# Editing a minibinder against an AIG2-like domain protein

The binder covers a target surface made of helices and loops, with a little strand, where aromatic side chains lie beside a cluster of acidic ones. The target is a gamma-glutamylcyclotransferase AIG2-like domain-containing protein from Spirosomataceae, and the binder is a helical protein of 84 residues.

Target sequence: MTDLLFVYGTLMQQAANPFSEHLRQHSRYIGRGSFPGQLYLVSWYPGAVSDPAAPTNVCGEVFQLLQPDLTLPLLDEYEDTAGDTGEFIRKPVTVSILGQQKRCWVYLYNFSVEKLVHIPTGDFRPYLK

Starting binder sequence: DRGRRLLFRAGRDALREYRISPEEFRELIREIAEVRDDPSRAWELVRSRFPGVRKRSVRRTLYSVAFFVQERGLADEFLAYLEE

Co-folded model of the target and the binder:
């Protein structure tokens, strides 16, 4: 069980929507982190796959949730997380941040990526400008 | 600018698929300004305005484009884009 959340898409600080605003208002920003995997362009938003053997990383931001019981249910609805059948699934992932390894909640893409465009840098920030 | 183009296209595709008129969507843009600080209320507004849109990914797209254009002052630009 962790109170850390890693975000890599439309919930990052650069994004401007009420859910990213809620996250910023109800958490403490820890810093930028990454985990081994691949990032894909789903639509106007990305989806990540965790792959500990990957030569590439997914880049993002880590927040410490001040009230996980308030924030996580709200974000689960936004990310269409419905157990293991929604578009995203929330799982703990080991994230490299500030020279340490930390277990963070991550919204991982839960549908096929075979037809999606790969984002080779693993970094969605150019899409948020 | 790539993110805006993707969001605008996704928004247009959603409006066309669900036959939401530009006038109906302008009302959402106006209303979302009043609830922008409360994501639960903003989410409920989209649901109540377009009850036929049951997929959360589409609802998220409509919500996000409305919020984006309201925040950035781009409502007229987006609505003109719908008619191209």
């Amino acid at each position: 069980m962790t109170d850390l959340l890693f975000v890599y898409g439309t919930l990052m600080q650069q994004a401007a929507n009420p859910f990213s605003e809620h996250l910023r208002q109800h958490s403490r920003y820890i810093g930028r982190g990454s985990f081994p995997g691949q990032l894909y362009l789903v639509s106007w938003y990305p989806g990540a796959v965790s792959d500990p053997a990957a030569p590439t990383n997914v880049c993002g931001e880590v927040f410490q949730l001040l009230q996980p019981d308030l924030t996580l249910p709200l974000l689960d609805e936004y990310e269409d997380t419905a157990g293991d059948t929604g578009e995203f699934i929330r799982k703990p992932v080991t994230v490299s941040i500030l020279g340490q390894q930390k277990r963070c909640w991550v919204y991982l893409y839960n549908f096929s990526v075979e037809k999606l465009v790969h984002i080779p840098t693993g970094d969605f920030r150019p899409y948020l400008k | 600018d790539r993110g805006r183009r993707l969001l605008f296209r996704a928004g247009r595709d959603a409006l066309r698929e669900y036959r939401i008129s530009p006038e109906e969507f302008r009302e959402l843009i106006r209303e979302i300004a009043e609830v922008r600080d409360d994501p639960s209320r903003a989410w409920e507004l989209v649901r109540s305005r377009f009850p036929g849109v049951r997929k959360r990914s589409v609802r998220r797209t409509l919500y996000s484009v409305a919020f984006f254009v309201q925040e950035r002052g781009l409502a007229d630009e987006f609505l003109a884009y719908l008619e191209e």

All structures and binding outcomes here are computer predictions, not measurements. Each trial edits the incumbent, the best design so far, and is compared with it. Edited positions always belong to the binder.

## Trial 1: L7E and P39I

What happens with glutamate at position 7 in helix 1 and isoleucine at 39 in helix 3?

Result: Predicted binding is essentially unchanged, and the starting design remains the incumbent. E7 keeps leucine's contact with target W44 and adds a salt bridge to target K129. I39 lies against target P18, F19, H22 and L74, as proline does. The new charge pair brings no net benefit in this combination.

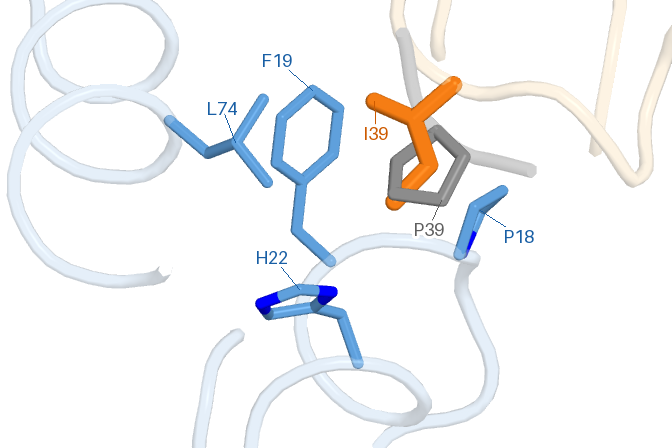
P39I beside target P18, F19, H22 and L74; in the close-ups, old side chains are gray, new ones orange and target residues blue. The close-ups each come from a single predicted structure, whose polar contacts are dashed; the text goes by what most predictions agree on, which may be fewer bonds.

## Trial 2: T61V and E71W

How do valine at 61 and tryptophan at 71, both in helix 4, fare?

Result: Computed binding goes down, and both edits are dropped. Valine still touches target W44 but lacks the hydroxyl for threonine's hydrogen bond to it. W71 reaches target A16, where glutamate has no steady partner. Elsewhere, helix 1 gains contacts and helix 3 loses some. The missing hydrogen bond may matter, but neither edit is tested alone.

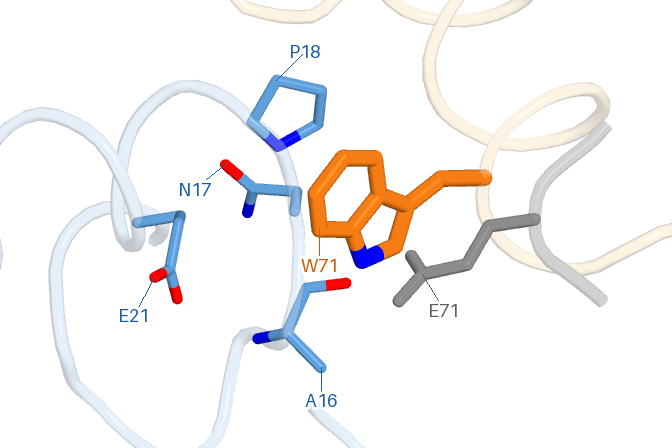
E71W with target A16, N17, P18 and E21.

## Trial 3: R2L and P39W

What comes of leucine at 2 in helix 1, paired with tryptophan at 39?

Result: The pair leaves predicted binding about level, so the incumbent stays. L2 rests on target Y127 without arginine's hydrogen bond. W39 keeps target F19 and L74 but loses P18 and H22. Those lost contacts appear dispensable here.

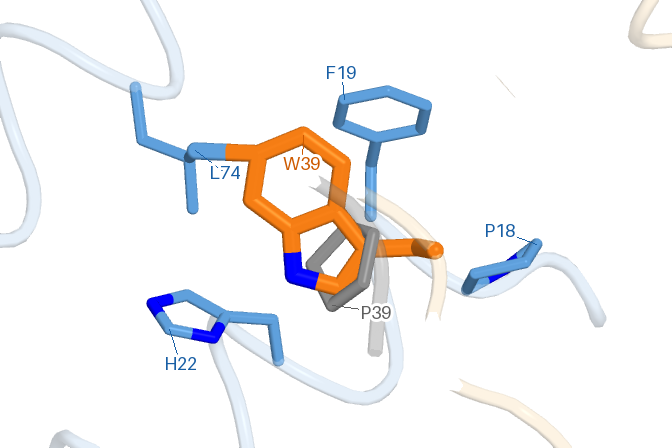
P39W with target P18, F19, H22 and L74.

## Trial 4: R60S

What if arginine 60 in helix 4 becomes serine?

Result: This edit is predicted to diminish binding and is set aside. Arginine lies against target W44, Y45 and Y78, hydrogen-bonds to Y45 and the Y78 backbone, and forms salt bridges with E79 and E87. Serine only grazes W44 and Y78. It is probably too short for the aromatic rings, and it offers the acids no charge.

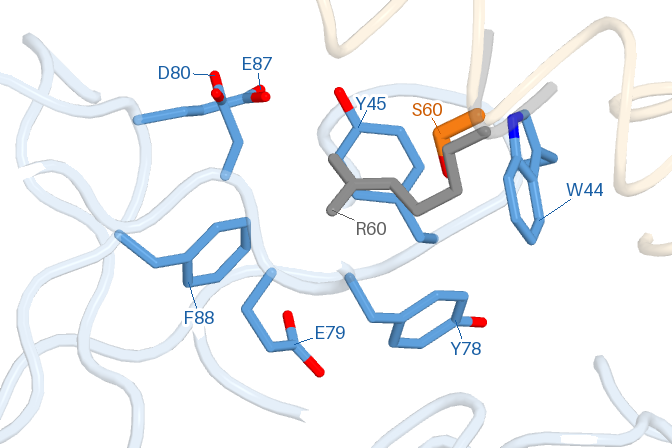
R60S with target W44, Y45, Y78, E79, D80, E87 and F88.

## Trial 5: R56M and F67M

How does the design respond to methionines at 56 and 67 in helix 4?

Result: Predicted binding is reduced, and neither is kept. M56 retains arginine's contact with target D80 and adds E77. M67 has no steady partner, whereas phenylalanine sits against target N17 and P18. Binder R60 also loses its packing with target Y45. Removing a ring that suits proline's flat face is a plausible cause, though not an isolated one.

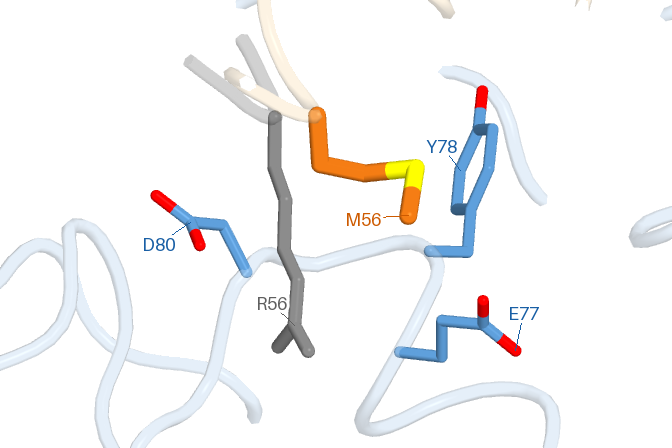
R56M with target E77, Y78 and D80.

## Trial 6: L6K and R60L

What follows from lysine at 6 in helix 1 and leucine at 60?

Result: Computed binding goes down, so the incumbent holds. K6 keeps target L41 and W44 but loses Y127, and it puts a charge beside nonpolar groups. L60 preserves the aromatic packing but none of arginine's hydrogen bonds or salt bridges. Binder R56 picks up bonds to target E87 and the Y78 backbone, evidently without making up the loss. Either edit could be responsible.

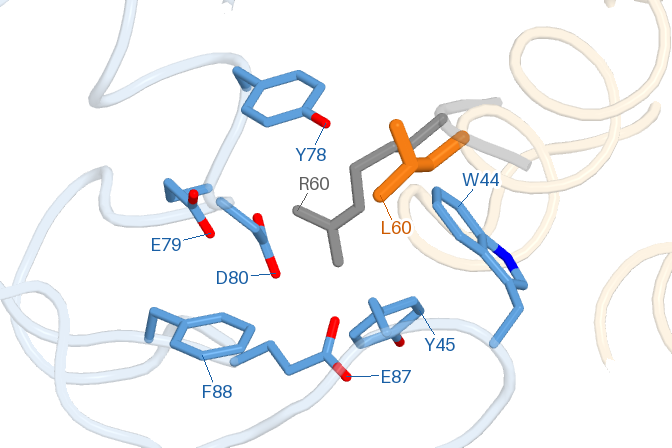
R60L with target W44, Y45, Y78, E79, D80, E87 and F88.

## Trial 7: W43F

What does exchanging tryptophan for phenylalanine at 43 in helix 3 do?

Result: W43F is predicted to boost binding and joins the incumbent. Both rings touch target F19 and E77. Phenylalanine gives up the hydrogen bond to E77 and gains contact with target Y78. A smaller nonpolar side chain may fit this spot better, enough to outweigh the lost bond.

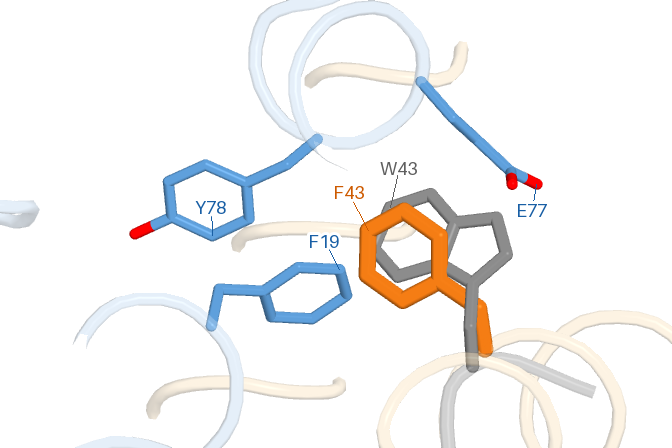
W43F with target F19, E77 and Y78.

## Trial 8: D1S and L6F

How do serine at the binder's N-terminus and phenylalanine at 6 perform?

Result: Predicted binding is sharply reduced, and the pair is discarded. S1 hydrogen-bonds to the backbone of target K129, a residue that aspartate only brushes. F6 meets target L41, W44 and Y127, just as leucine does. These contacts do not explain the drop, although crowding by the ring or loss of the negative charge might.

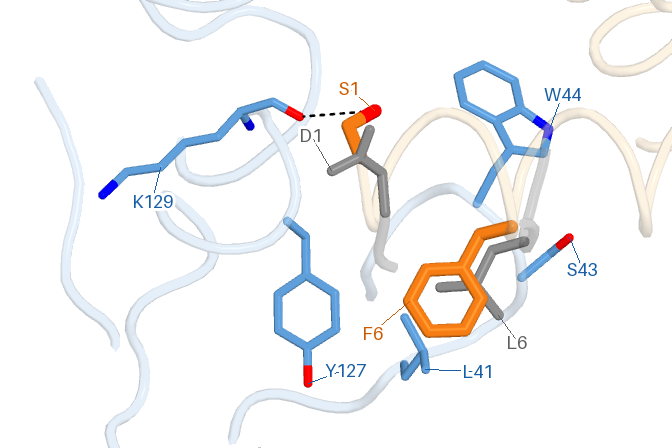
L6F and D1S with target L41, S43, W44, Y127 and K129.

## Trial 9: D1I and R60W

What about isoleucine at 1 together with tryptophan at 60?

Result: Computed binding goes down steeply, and neither edit survives. Like aspartate, I1 hardly reaches target K129. W60 touches target W44 and Y78 but loses Y45, the Y78 backbone hydrogen bond and the E79 salt bridge. Binder F43 also parts from target F19. Losing arginine again is the likelier cause, though both trials that replace D1 fare badly.

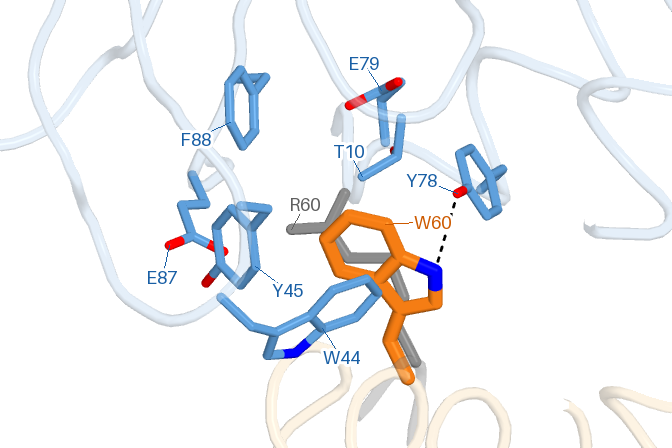
R60W with target T10, W44, Y45, Y78, E79, E87 and F88.

## Trial 10: P39M and S40D

What is the effect of methionine at 39 and aspartate at 40 in helix 3?

Result: Together they are predicted to diminish binding and are not retained. M39 keeps target F19 and L74 while trading P18 for H22. Position 40 only skims target L74 either way. Since other replacements at 39 are tolerated, the new acid near a nonpolar residue is a suspect, but an unproven one.

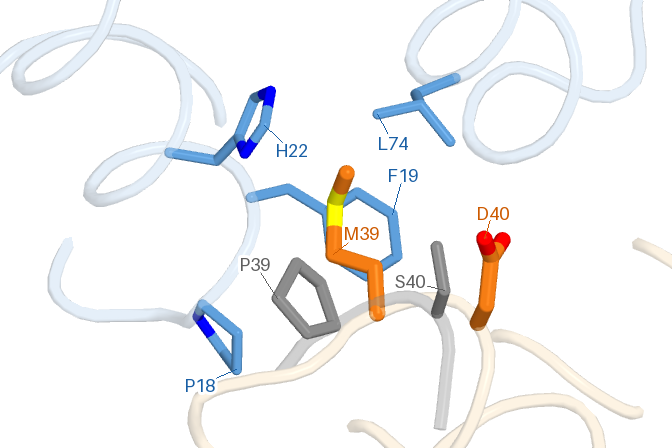
P39M and S40D with target P18, F19, H22 and L74.

## Trial 11: R47H

How does histidine compare with arginine at 47 in helix 3?

Result: Predicted binding is effectively unchanged, and R47 stays. Arginine makes only a glancing contact with target E77, and histidine makes no steady one, so there seems to be little to lose here.

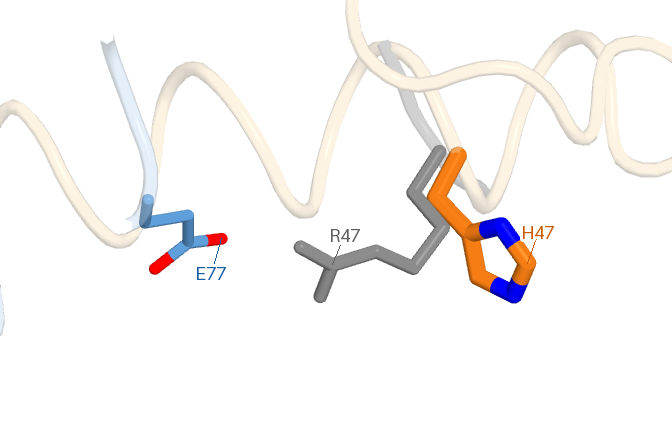
R47H with target E77.

## Trial 12: R56L

What happens with leucine at 56 as the sole edit?

Result: Computed binding holds steady, and the incumbent remains. Leucine touches target D80 as arginine does, suggesting that this position needs no positive charge despite its acidic neighbour. Elsewhere, binder R60 gains a hydrogen bond to target Y45, and binder F43 loses contact with target Y78.

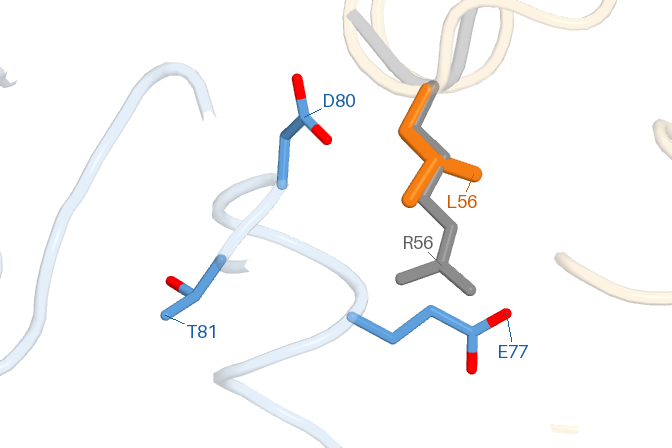
R56L with target E77, D80 and T81.

## Trial 13: L7I

How does isoleucine, an isomer of leucine, fare at 7?

Result: Predicted binding is reduced, so L7 is retained. Both side chains lie against target W44, and binder F67 even gains target A16, so the contacts offer no explanation. Unlike leucine and the glutamate tried earlier, isoleucine branches next to the backbone, which may suit this helix less well.

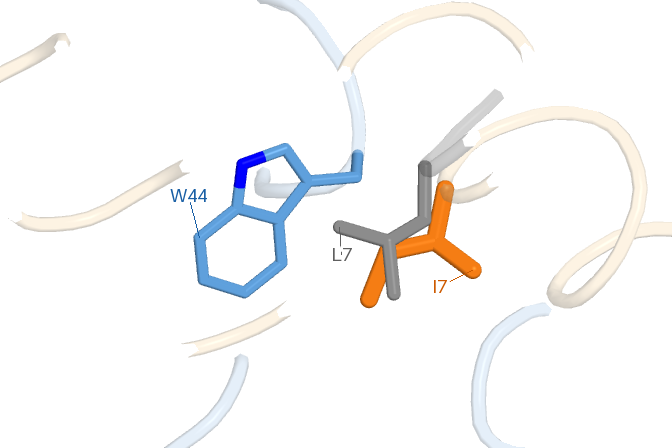
L7I with target W44.

## Trial 14: A10P

What if alanine 10 in helix 1 becomes proline?

Result: The edit is predicted to diminish binding greatly and is rejected. Alanine lightly touches target S43 and W44. The proline variant cannot be placed reliably on the target, so its contacts are unknown. Proline lacks the backbone NH used in helical hydrogen bonding and probably distorts helix 1.

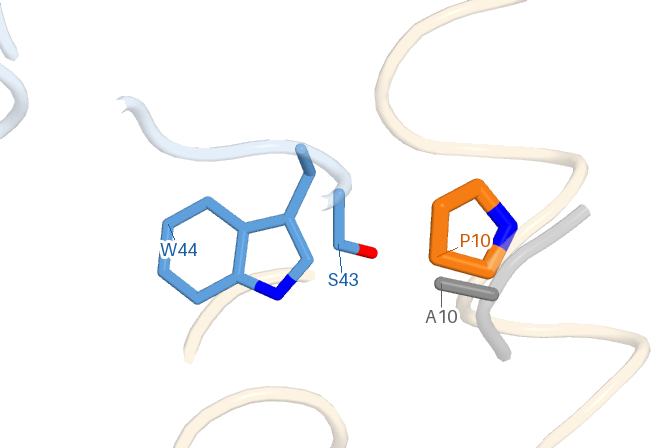
A10P with target S43 and W44.

## Trial 15: R30D and F43L

What comes of aspartate at 30 in helix 2 and leucine at 43?

Result: Predicted binding is about the same, and the incumbent stands. Position 30 has no steady target partner before or after. L43 keeps target F19 and E77 but loses Y78. This suggests that the advantage over tryptophan lies in smaller size rather than in the Y78 contact.

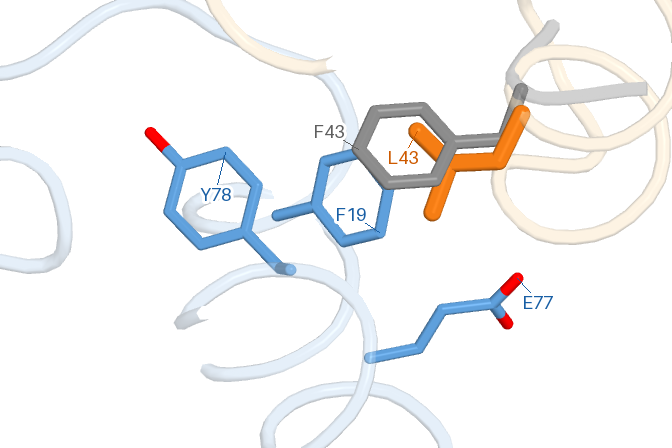
F43L with target F19, E77 and Y78.

## Trial 16: Y63F and F67Y

What does swapping the aromatic residues at 63 and 67 in helix 4 do?

Result: Computed binding stays level, and the swap is not adopted. Position 63 still meets target P18 and F19, and position 67 still meets N17 and P18. The rings seem to matter more than which one carries a hydroxyl.

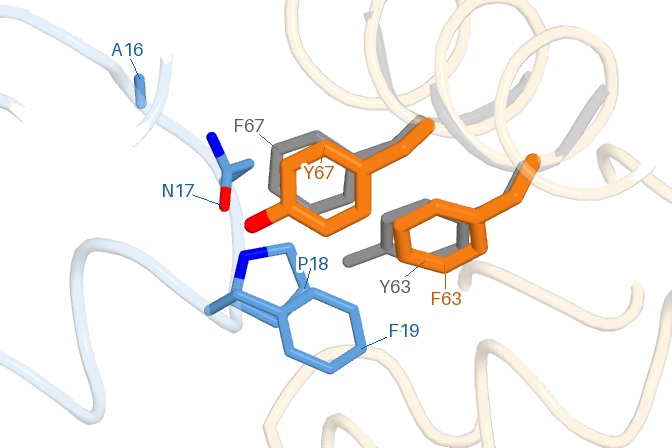
F67Y and Y63F with target A16, N17, P18 and F19.

## Trial 17: R2I and R56G

How do isoleucine at 2 and glycine at 56 fare together?

Result: Predicted binding is improved, and both edits enter the incumbent. I2 rests on target Y127 without arginine's hydrogen bond, while G56 all but loses target D80. The contacts do not account for the gain. Leucine at either position appears in a neutral trial, so simply removing an arginine seems insufficient, and neither edit can be credited alone.

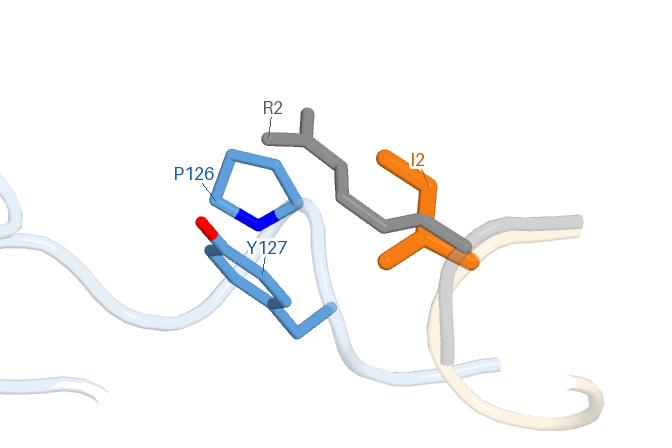
R2I with target P126 and Y127.

## Trial 18: G3Y and A42V

What follows from tyrosine at 3 in helix 1 and valine at 42 in helix 3?

Result: Computed binding goes up, and both are carried forward. Glycine scarcely reaches target Y127, whereas Y3 lies against target W44 and L128 and forms a backbone-to-backbone hydrogen bond with Y127. V42 meets target F19, where alanine has no steady contact.

Elsewhere, binder R36, F43 and R60 gain target P18, L74 and T10, respectively, while binder L6, P39 and R60 lose target Y127, P18 and E87. Both edits plausibly fill space beside nonpolar surface, though their shares are unknown.

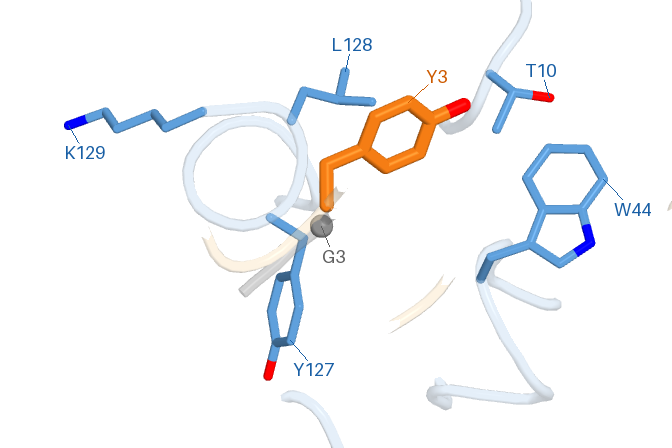
G3Y with target T10, W44, Y127, L128 and K129.

## The final design

The best design carries R2I, G3Y, A42V, W43F and R56G. Its predicted binding is greatly improved over the start, and its interface is modelled with confidence.

Final binder sequence: DIYRRLLFRAGRDALREYRISPEEFRELIREIAEVRDDPSRVFELVRSRFPGVRKGSVRRTLYSVAFFVQERGLADEFLAYLEE

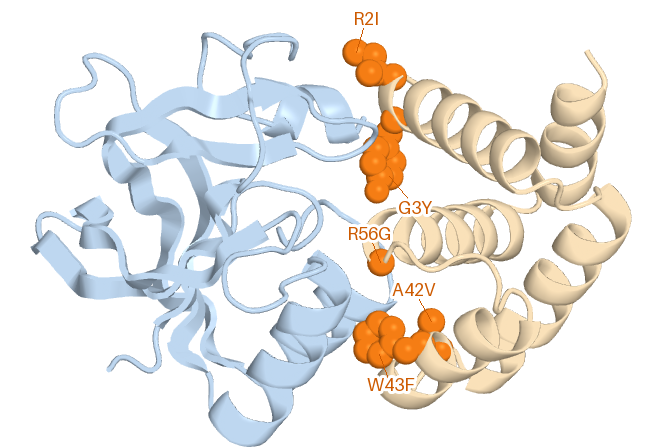
The whole final complex, with the target pale blue, the binder pale orange and side chains that differ from the start as orange spheres.

## What this target wants from a binder

The predictions favor nonpolar coverage of two patches. Around target L41, W44, Y127 and L128, an intact helix 1 supplies I2, Y3, L6 and L7. Around target P18, F19, L74 and Y78, the binder supplies V42, phenylalanine or leucine at 43, and aromatic rings at 63 and 67. Position 39 accepts several shapes.

Between the patches, the predictions favor arginine at binder position 60, long enough to lie along the target's aromatic rings and charged to pair with target E79. Binder T61 is worth keeping for its hydrogen bond to target W44, though the evidence comes from a paired edit. Binder position 56 needs no charge.

The predictions argue against proline at binder position 10, isoleucine at 7, tryptophan at 43 and replacing R60. More tentatively, because the edits come in pairs, they discourage changing D1 or L6, placing an acid at 40, or removing the ring at 67.